The target is a DUF1854 domain-containing protein from an Armatimonadota bacterium.

Target sequence: MGVKDSTGLLKAFDPHRLRIWRDSFGDLQLETVEPDGERKRYERVYPSRAYPLTAPAEFISFFDPDDNFVGMLASLDDVDAATRRLLEEEFDRRYFVVRITAVQSLRVNAGIISWRVETDRGPRTFEVRDRDDIRTEPPARLIIKDVDGNRYEVPDHTRLDRVSRELLEQLL

Starting antibody Fv, numbered sequentially along each chain: VH: EVKLLESGGGLVQPGGSLKLSCAASGFTFKKYWMNWVRQAPGKGLEWIGEILQDSTNTNYTPSLKDKFIISRDNAKNTLYLQMIKVRSEDTALYYCVRMIFGLFMLSSWGQGTLVTVSA VL: QAVVTQESALTTSPGETVTLTCRSSTGANIDEYHVNWVQEKPDHLFTGLIGGNNYRNPGVPARFSGSLIGDKAALTITGAQTEDEAIYFCALEHDGLYVFGGGTKLTVL

A model of the two together, with the target as the first chain:
Amino acid sequence: MGVKDSTGLLKAFDPHRLRIWRDSFGDLQLETVEPDGERKRYERVYPSRAYPLTAPAEFISFFDPDDNFVGMLASLDDVDAATRRLLEEEFDRRYFVVRITAVQSLRVNAGIISWRVETDRGPRTFEVRDRDDIRTEPPARLIIKDVDGNRYEVPDHTRLDRVSRELLEQLL
Amino acid sequence: EVKLLESGGGLVQPGGSLKLSCAASGFTFKKYWMNWVRQAPGKGLEWIGEILQDSTNTNYTPSLKDKFIISRDNAKNTLYLQMIKVRSEDTALYYCVRMIFGLFMLSSWGQGTLVTVSA
Amino acid sequence: QAVVTQESALTTSPGETVTLTCRSSTGANIDEYHVNWVQEKPDHLFTGLIGGNNYRNPGVPARFSGSLIGDKAALTITGAQTEDEAIYFCALEHDGLYVFGGGTKLTVL
């Protein structure tokens, strides 16, 4: 059983024309060379397992930041071991990256920023050591690392509710 | 064990032609991109070009694209470099190089074949 | 025309950590390239060491690592060995085109 579209519209990557790497910001980049020799690059892609419990190494889909499908890899066994490790690390990183859906409070005390947020995994309270652990990426993405090393993401902070945006203005 | 063995080097006069071969073994040749690289005496390395898994896609260093034709025969596990209208500056050791595209890797190199261009 | 610059020579001792650098002098940032490292030993014996800035070729000792530091690519040998005496080339790849540096001769005394 596969991720393939019954119409054949799903793009299947040739694993020998595919390169995946992590850029200096920690995001996955993907490049493929089409049959006509054209190089295509997809930025900030994320992988997804079609069958994470029963066939975790099979039918790996890739998506851009807007959740558009960019292609599929039939098996992790078809890529080099280093590429497989990179993708497995990314599955682990995304499993632990918590998406913030609202900011309830930000309190600064002695330079430490205490965050209380709503997330896709329920409410969280965490502390951020300083502003170097809050990164912005164009157009409006935030990545936050707490004092324990946990990672949180706001995909687009301009689309948060008004209260959340007003609170974040104090830090941005 | 990956092995790449270049052949076909030798003495050639300026303006002549020469076709180099590279016999590959120890891996599934047709699945890998192949490259030619040269090293002139006392000089560093110069990338000549690449050929993808099939013969329809090649890339060359721009200044060299009219001097060389890279081809491959996947049935014979052989890479070729056709040299056209050679000049004295083409005197070099010519290396066959396997590339692992997914790792950005010029992974395995042959021992080289010497081409000497002399009047 | 891209120009790739490496140190011409470096000397280290067994057990020391040594870093070789590589950069473009054409104004392009090193972040625009994928960096390869290749080792040349006597009698023109070439071996790929590192691809894509940091992918180590299988069989290459773990003491070899690649990274980007500032505007340079770096090859670091942690705990150099006498057999690491060699010439090291970097190659910058951009859109499928490679340019080699002049090579760094590493001496291990």
């Amino acid at each position: 059983m596969g991720v393939k579209d019954s119409t054949g519209l799903l793009k299947a990557f040739d694993p020998h024309r595919l390169r995946i790497w992590r850029d200096s910001f920690g995001d996955l980049q993907l490049e493929t060379v089409e049959p006509d020799g054209e190089r295509k690059r997809y930025e900030r892609v994320y992988p997804s397992r079609a069958y994470p419990l029963t066939a975790p190494a099979e039918f790996i889909s890739f998506f851009d930041p807007d959740d558009n499908f960019v292609g599929m890899l039939a098996s992790l066994d078809d890529v080099d071991a280093a590429t497989r490790r990179l993708l497995e690390e990314e599955f682990d990183r995304r499993y632990f990256v918590v998406r913030i859906t609202a900011v309830q409070s930000l309190r600064v005390n002695a330079g430490i920023i205490s965050w209380r947020v709503e997330t896709d995994r329920g409410p969280r309270t965490f502390e951020v050591r300083d502003r170097d652990d809050i990164r912005t990426e164009p157009p409006a993405r935030l990545i936050i690392k707490d004092v324990d090393g946990n990672r949180y993401e706001v995909p687009d902070h301009t689309r948060l509710d008004r209260v959340s945006r007003e609170l974040l203005e104090q830090l941005l | 064990e990956v092995k790449l063995l270049e052949s076909g080097g030798g003495l050639v006069q300026p303006g002549g032609s020469l076709k180099l071969s590279c016999a590959a073994s120890g891996f599934t040749f047709k699945k890998y991109w192949m490259n030619w690289v040269r090293q002139a005496p006392g000089k560093g390395l110069e990338w000549i070009g690449e050929i993808l898994q099939d013969s329809t896609n090649t890339n060359y260093t721009p200044s060299l694209k009219d001097k060389f034709i890279i081809s491959r025969d996947n049935a014979k596990n052989t890479l070729y470099l056709q040299m056209i209208k050679v000049r004295s500056e083409d005197t070099a050791l010519y290396y066959c190089v396997r590339m692992i595209f997914g790792l950005f890797m010029l992974s395995s190199w042959g021992q080289g074949t010497l081409v000497t261009v002399s009047a | 025309q891209a120009v790739v610059t490496q140190e011409s020579a470096l000397t280290t001792s067994p057990g020391e950590t040594v870093t070789l650098t590589c950069r473009s002098s054409t104004g392009a940032n090193i972040d625009e390239y994928h960096v390869n490292w290749v080792q040349e030993k006597p009698d023109h014996l070439f071996t790929g060491l590192i691809g894509g800035n940091n992918y180590r070729n299988p069989g290459v000792p773990a003491r070899f690592s690649g990274s980007l530091i500032g505007d340079k690519a770096a090859l670091t040998i942690t705990g150099a060995q006498t057999e690491d005496e060699a010439i090291y080339f970097c190659a910058l790849e951009h859109d499928g085109l490679y340019v080699f540096g002049g090579g760094t001769k590493l001496t291990v005394l």

All structures and binding effects are computer predictions, with designs compared by a model's score for the interface rather than by experiment.

The first candidate has asparagine in place of heavy-chain Gln53 and phenylalanine in place of light-chain His34, and it scores level with the starting design. The shorter amide in CDR-H2 trades a hydrogen bond to the backbone of target His16 for one to target Arg17. In CDR-L1, the new ring lies against target Trp21, as the histidine does. Neither replacement is retained.

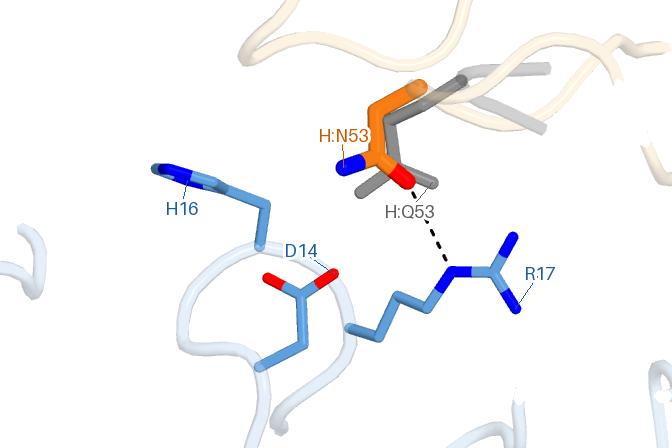
Asparagine in place of heavy-chain Gln53, near target Asp14, His16 and Arg17, with the old side chain gray, the new one orange and target residues blue. In every panel, a dashed line is a polar contact in that particular model; the discussion ignores those that don't recur across predictions.

The next candidate repeats both replacements and adds serine in place of heavy-chain Gly102. It ranks better than the start. The glycine, in CDR-H3, only grazes the target, whereas the serine hydroxyl forms a hydrogen bond with target Asp80. Heavy-chain Asn53 now also bonds to target Asp14, and light-chain Phe34 reaches target Arg19. Since only the serine separates this candidate from the first, it accounts for the gain in this setting, probably by giving the carboxylate a partner. All three replacements enter the working design.

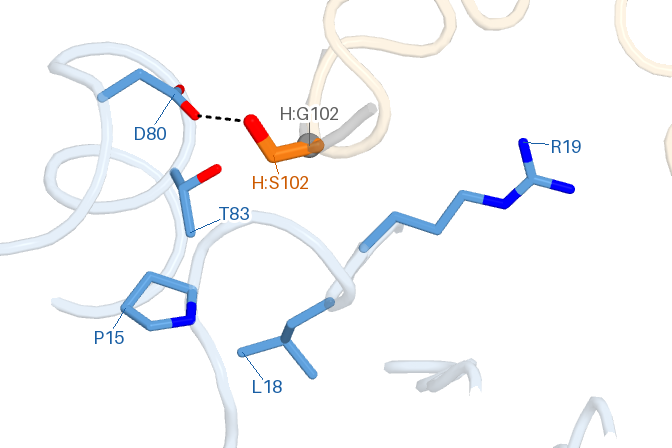
Serine in place of heavy-chain Gly102, with target Pro15, Leu18, Arg19, Asp80 and Thr83.

Glutamate in place of heavy-chain Ser55, with aspartate in place of light-chain Glu32, leaves the score essentially unchanged. Neither original residue has a lasting contact with the target, and of the new ones only the aspartate brushes it, at Arg41. These acids seem too peripheral to matter, and the working design stands.

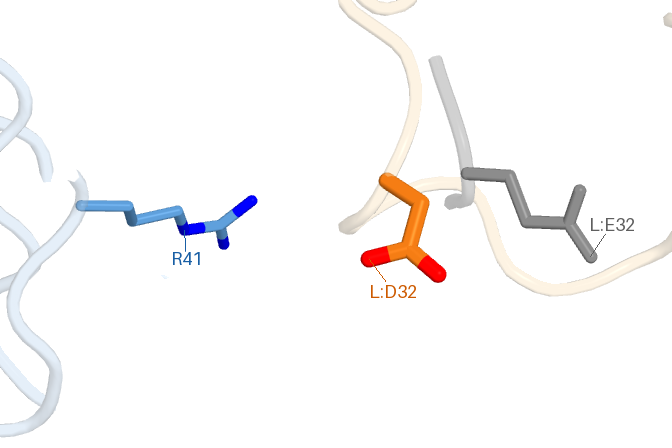
Aspartate in place of light-chain Glu32, with target Arg41.

With phenylalanine in place of heavy-chain Trp33 and, again, aspartate in place of light-chain Glu32, the candidate is superior by the score. The smaller CDR-H1 ring gives up the indole's hydrogen bond to the backbone of target His16 but stays against target Arg17 and Val33, and heavy-chain Asn57 settles onto target Gly37. The aspartate makes no stable contact, so a better fit of the ring is the likelier explanation, although it is not tested alone. Both replacements are carried forward.

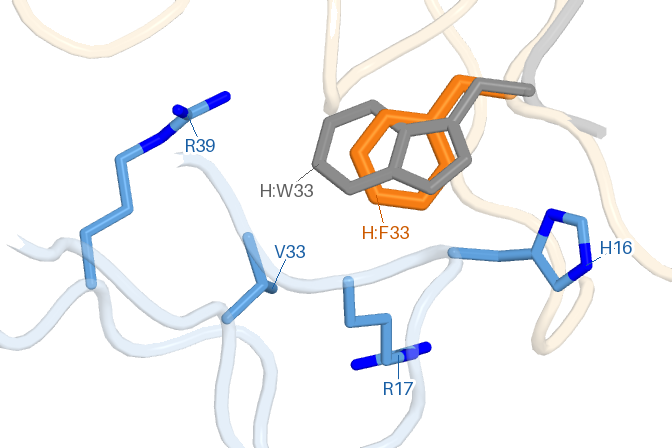
Phenylalanine in place of heavy-chain Trp33, with target His16, Arg17, Val33 and Arg39.

A candidate with glutamate in place of heavy-chain Ser55, asparagine in place of light-chain Asp31 and isoleucine in place of light-chain Tyr55 ranks alongside the working design and is not adopted. The first two positions have little or no contact with the target. The tyrosine, in CDR-L2, bonds to the backbone of target Ile20 and rests on target Ala82. Isoleucine has no hydroxyl and hardly reaches the alanine, so these contacts appear dispensable here.

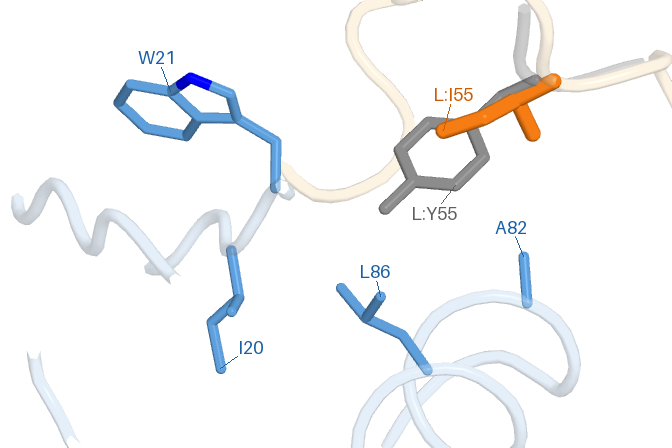
Isoleucine in place of light-chain Tyr55, with target Ile20, Trp21, Ala82 and Leu86.

Three light-chain replacements follow: asparagine in place of Asp31, threonine in place of Asn53 and serine in place of Gly96. Together they score below the working design. Positions 31 and 53 have no persistent target contact before or after, while the serine in CDR-L3 turns a glancing approach to target Arg39 into a hydrogen bond. The contacts do not explain the decline.

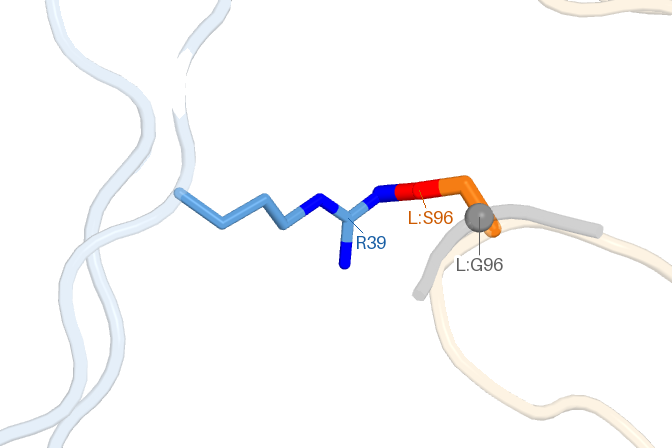
Serine in place of light-chain Gly96, with target Arg39.

Aspartate in place of heavy-chain Leu52, paired with serine in place of light-chain Gly96, ranks far worse. The leucine lies loosely by target Arg17, Val33 and Gly37. The aspartate forms a salt bridge with Arg17, and the serine again bonds to target Arg39. However, heavy-chain Phe33 and Asp54 no longer pack against Arg17, and heavy-chain Tyr32 leaves target His16. The new polar contacts may not repay this rearrangement.

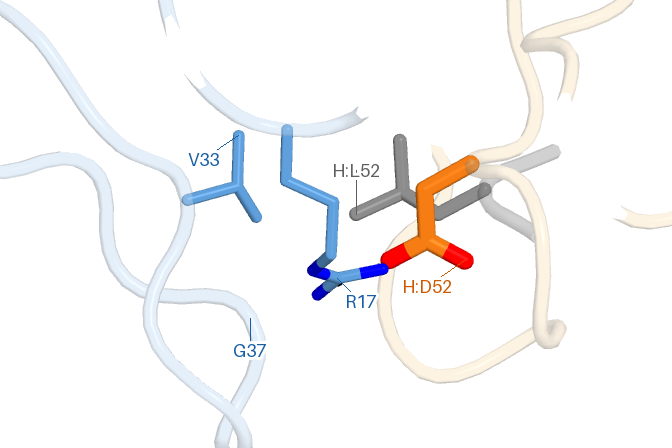
Aspartate in place of heavy-chain Leu52, with target Arg17, Val33 and Gly37.

The same pair, joined by asparagine in place of light-chain Asp31, also scores far below the working design. The asparagine only skims target Ser24, and the serine keeps its bond to target Arg39. This time heavy-chain Asp52 forms no salt bridge, yet heavy-chain Phe33 and Asp54 still lose their packing on target Arg17. The pair thus fares poorly with or without the bridge.

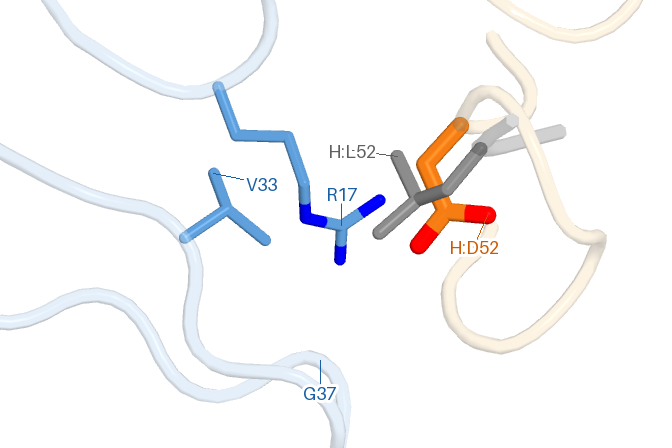
Heavy-chain Leu52 replaced by aspartate, with target Arg17, Val33 and Gly37.

Another candidate carries glutamate in place of heavy-chain Asn59, isoleucine in place of heavy-chain Phe104 and phenylalanine in place of light-chain Glu93. By the score it is greatly inferior. Position 59 loses its faint contact with target Arg39, and the isoleucine keeps target Arg19 but not Trp21. The light-chain phenylalanine cannot sustain the glutamate's salt bridge to Arg19. Leaving that positive charge without its partner is a plausible cost, though the three effects cannot be separated.

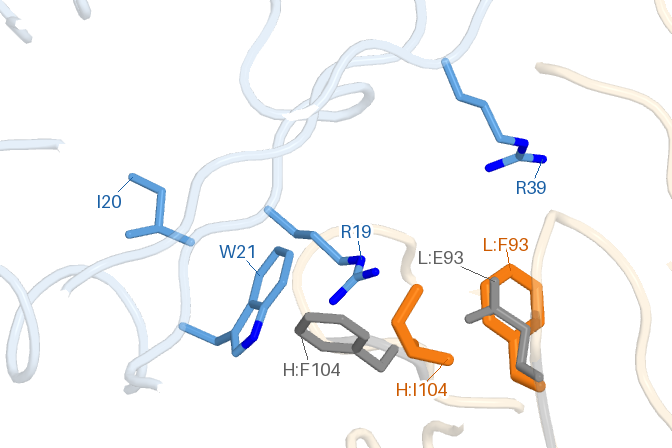
Isoleucine in place of heavy-chain Phe104 and phenylalanine in place of light-chain Glu93, with target Arg19, Ile20, Trp21 and Arg39.

In the heavy chain, methionine in place of Asn53, proline in place of Asp54 and leucine in place of Phe104 give a candidate that ranks much worse. The methionine lies against target His16 and Arg17 without the asparagine's hydrogen bond, and the proline exchanges a salt bridge to Arg17 for contact with target Pro35. The leucine does not reach target Trp21, and light-chain Glu93 loses its bridge to target Arg19. Removing polar partners from both arginines probably contributes to the drop.

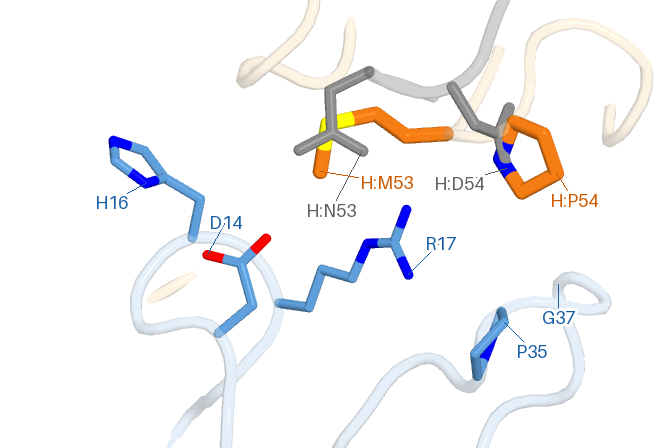
Methionine in place of heavy-chain Asn53 and proline in place of heavy-chain Asp54, with target Asp14, His16, Arg17, Pro35 and Gly37.

When aspartate in place of heavy-chain Leu52 is combined with isoleucine in place of light-chain Tyr55, the score is about that of the working design, which is kept. The isoleucine again lacks the bond to target Ile20. The aspartate bridges to target Arg17, and the same packing around target His16 and Arg17 is lost as in its first pairing with light-chain Ser96. That loss alone therefore cannot explain the earlier large declines, and the aspartate's effect seems to depend on the accompanying replacements.

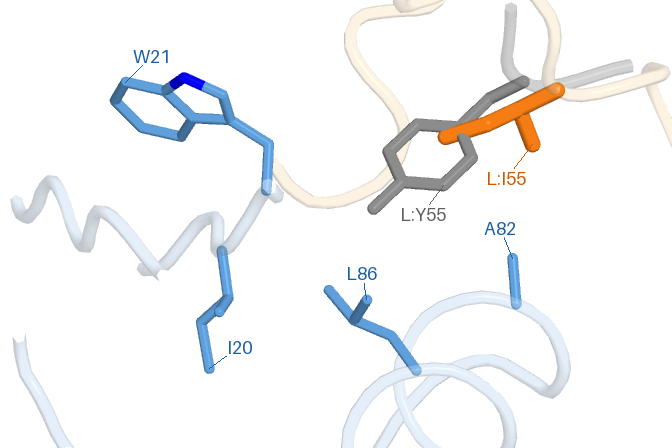
Isoleucine in place of light-chain Tyr55, with target Ile20, Trp21, Ala82 and Leu86.

Tryptophan in place of heavy-chain Tyr32, tyrosine in place of heavy-chain Phe104 and glycine in place of light-chain Phe34 together score below the working design. The tryptophan preserves contact with target His16. The new tyrosine touches target Arg19 but not Trp21, and the glycine, having no side chain, touches neither. Target Trp21 thus loses both of its aromatic neighbours, which may underlie the decline.

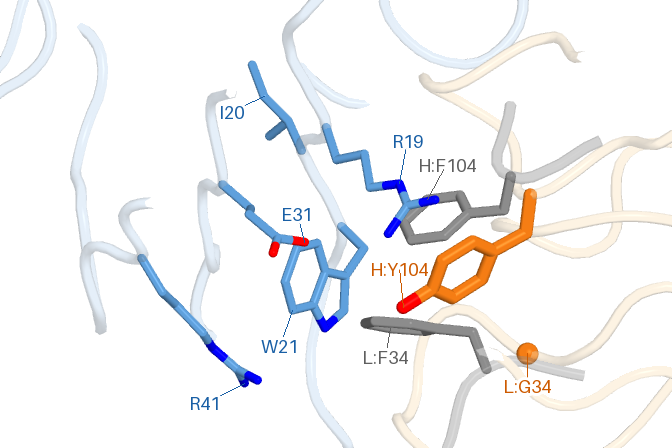
Tyrosine in place of heavy-chain Phe104 and glycine in place of light-chain Phe34, with target Arg19, Ile20, Trp21, Glu31 and Arg41.

A candidate with methionine in place of Phe33, tyrosine in place of Phe101 and tryptophan in place of Ser102, all in the heavy chain, is far inferior by the score. The methionine and tyrosine retain their predecessors' packing, and the tyrosine adds hydrogen bonds to target Glu31 and Arg19. The tryptophan presses against target His16 and Asp80 without the serine's hydrogen bond, while heavy-chain Tyr32 and Leu103 lose their contacts with those residues. Crowding at position 102 is a reasonable but untested explanation.

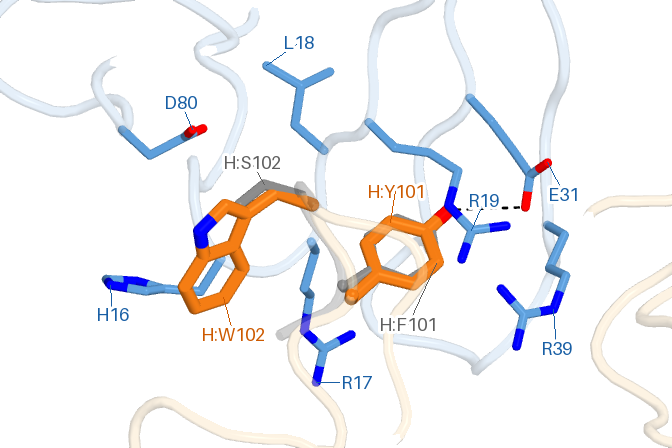
Tyrosine in place of heavy-chain Phe101 and tryptophan in place of heavy-chain Ser102, with target His16, Arg17, Leu18, Arg19, Glu31, Arg39 and Asp80.

Alanine in place of heavy-chain Phe104, asparagine in place of light-chain Asp95 and serine in place of light-chain Gly96 produce no clear change in rank and are not retained. The alanine keeps target Arg19 and gives up Trp21. Target Arg39 loses heavy-chain Glu50 and its faint contact with position 95, but gains a bond to the serine and a salt bridge to light-chain Glu93. The ring at position 104 is apparently not essential in this setting, where light-chain Phe34 remains.

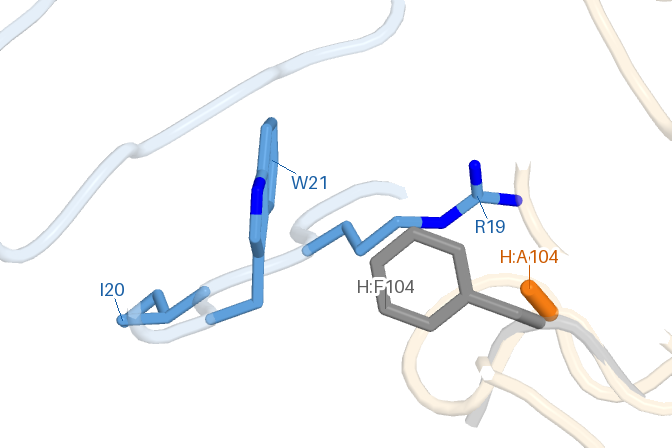
Alanine in place of heavy-chain Phe104, with target Arg19, Ile20 and Trp21.

With threonine in place of heavy-chain Asp54, isoleucine in place of light-chain Tyr55 and serine in place of light-chain Gly96, the candidate scores on a par with the working design. The neutral threonine forfeits the salt bridge to target Arg17, the isoleucine loses the bond to target Ile20, and the serine bonds to target Arg39. Either these changes offset one another or each matters little, and none is kept.

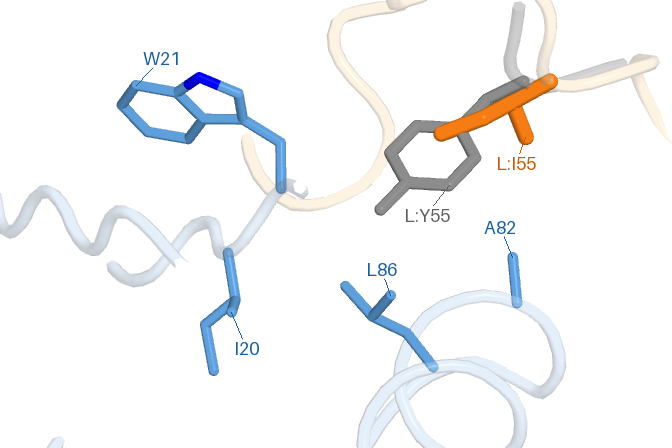
Isoleucine in place of light-chain Tyr55, with target Ile20, Trp21, Ala82 and Leu86.

The best design overall is the fourth candidate, which carries heavy-chain Phe33, Asn53 and Ser102 and light-chain Asp32 and Phe34. It ranks far better than the start, and its interface is predicted with confidence.

Final sequence: VH: EVKLLESGGGLVQPGGSLKLSCAASGFTFKKYFMNWVRQAPGKGLEWIGEILNDSTNTNYTPSLKDKFIISRDNAKNTLYLQMIKVRSEDTALYYCVRMIFSLFMLSSWGQGTLVTVSA VL: QAVVTQESALTTSPGETVTLTCRSSTGANIDDYFVNWVQEKPDHLFTGLIGGNNYRNPGVPARFSGSLIGDKAALTITGAQTEDEAIYFCALEHDGLYVFGGGTKLTVL

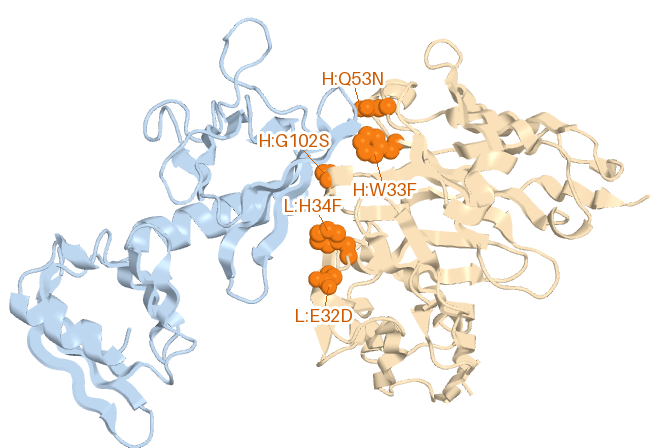
The final complex, with the target pale blue, the binder pale orange and side chains that differ from the start as orange spheres.

The predictions favor a binder that covers target His16 through Trp21 with aromatic side chains and supplies polar partners for the nearby charges. Heavy-chain Phe33 and Phe101 cover target Arg17 and Val33, with Phe101 extending over Leu18 and Arg19, while light-chain Phe34 and heavy-chain Phe104 meet Arg19 and Trp21. The best-supported preference is a small hydrogen-bond donor, serine, at heavy-chain position 102 facing target Asp80. Light-chain Glu93 supplies an acid for target Arg19, heavy-chain Asn53 and Asp54 partner Arg17, and heavy-chain Glu50 pairs with Arg39. Heavy-chain Asp54, Glu50 and Phe104 and light-chain Tyr55 can lose contacts without a net penalty in some combinations.

On the evidence of combined replacements, the predictions disfavor bulk at heavy-chain position 102, loss of the salt bridge to target Arg19, removal of both rings from target Trp21, and heavy-chain Asp52 together with light-chain Ser96. Extra acids at the periphery and an added hydrogen bond to target Arg39 show no clear predicted benefit.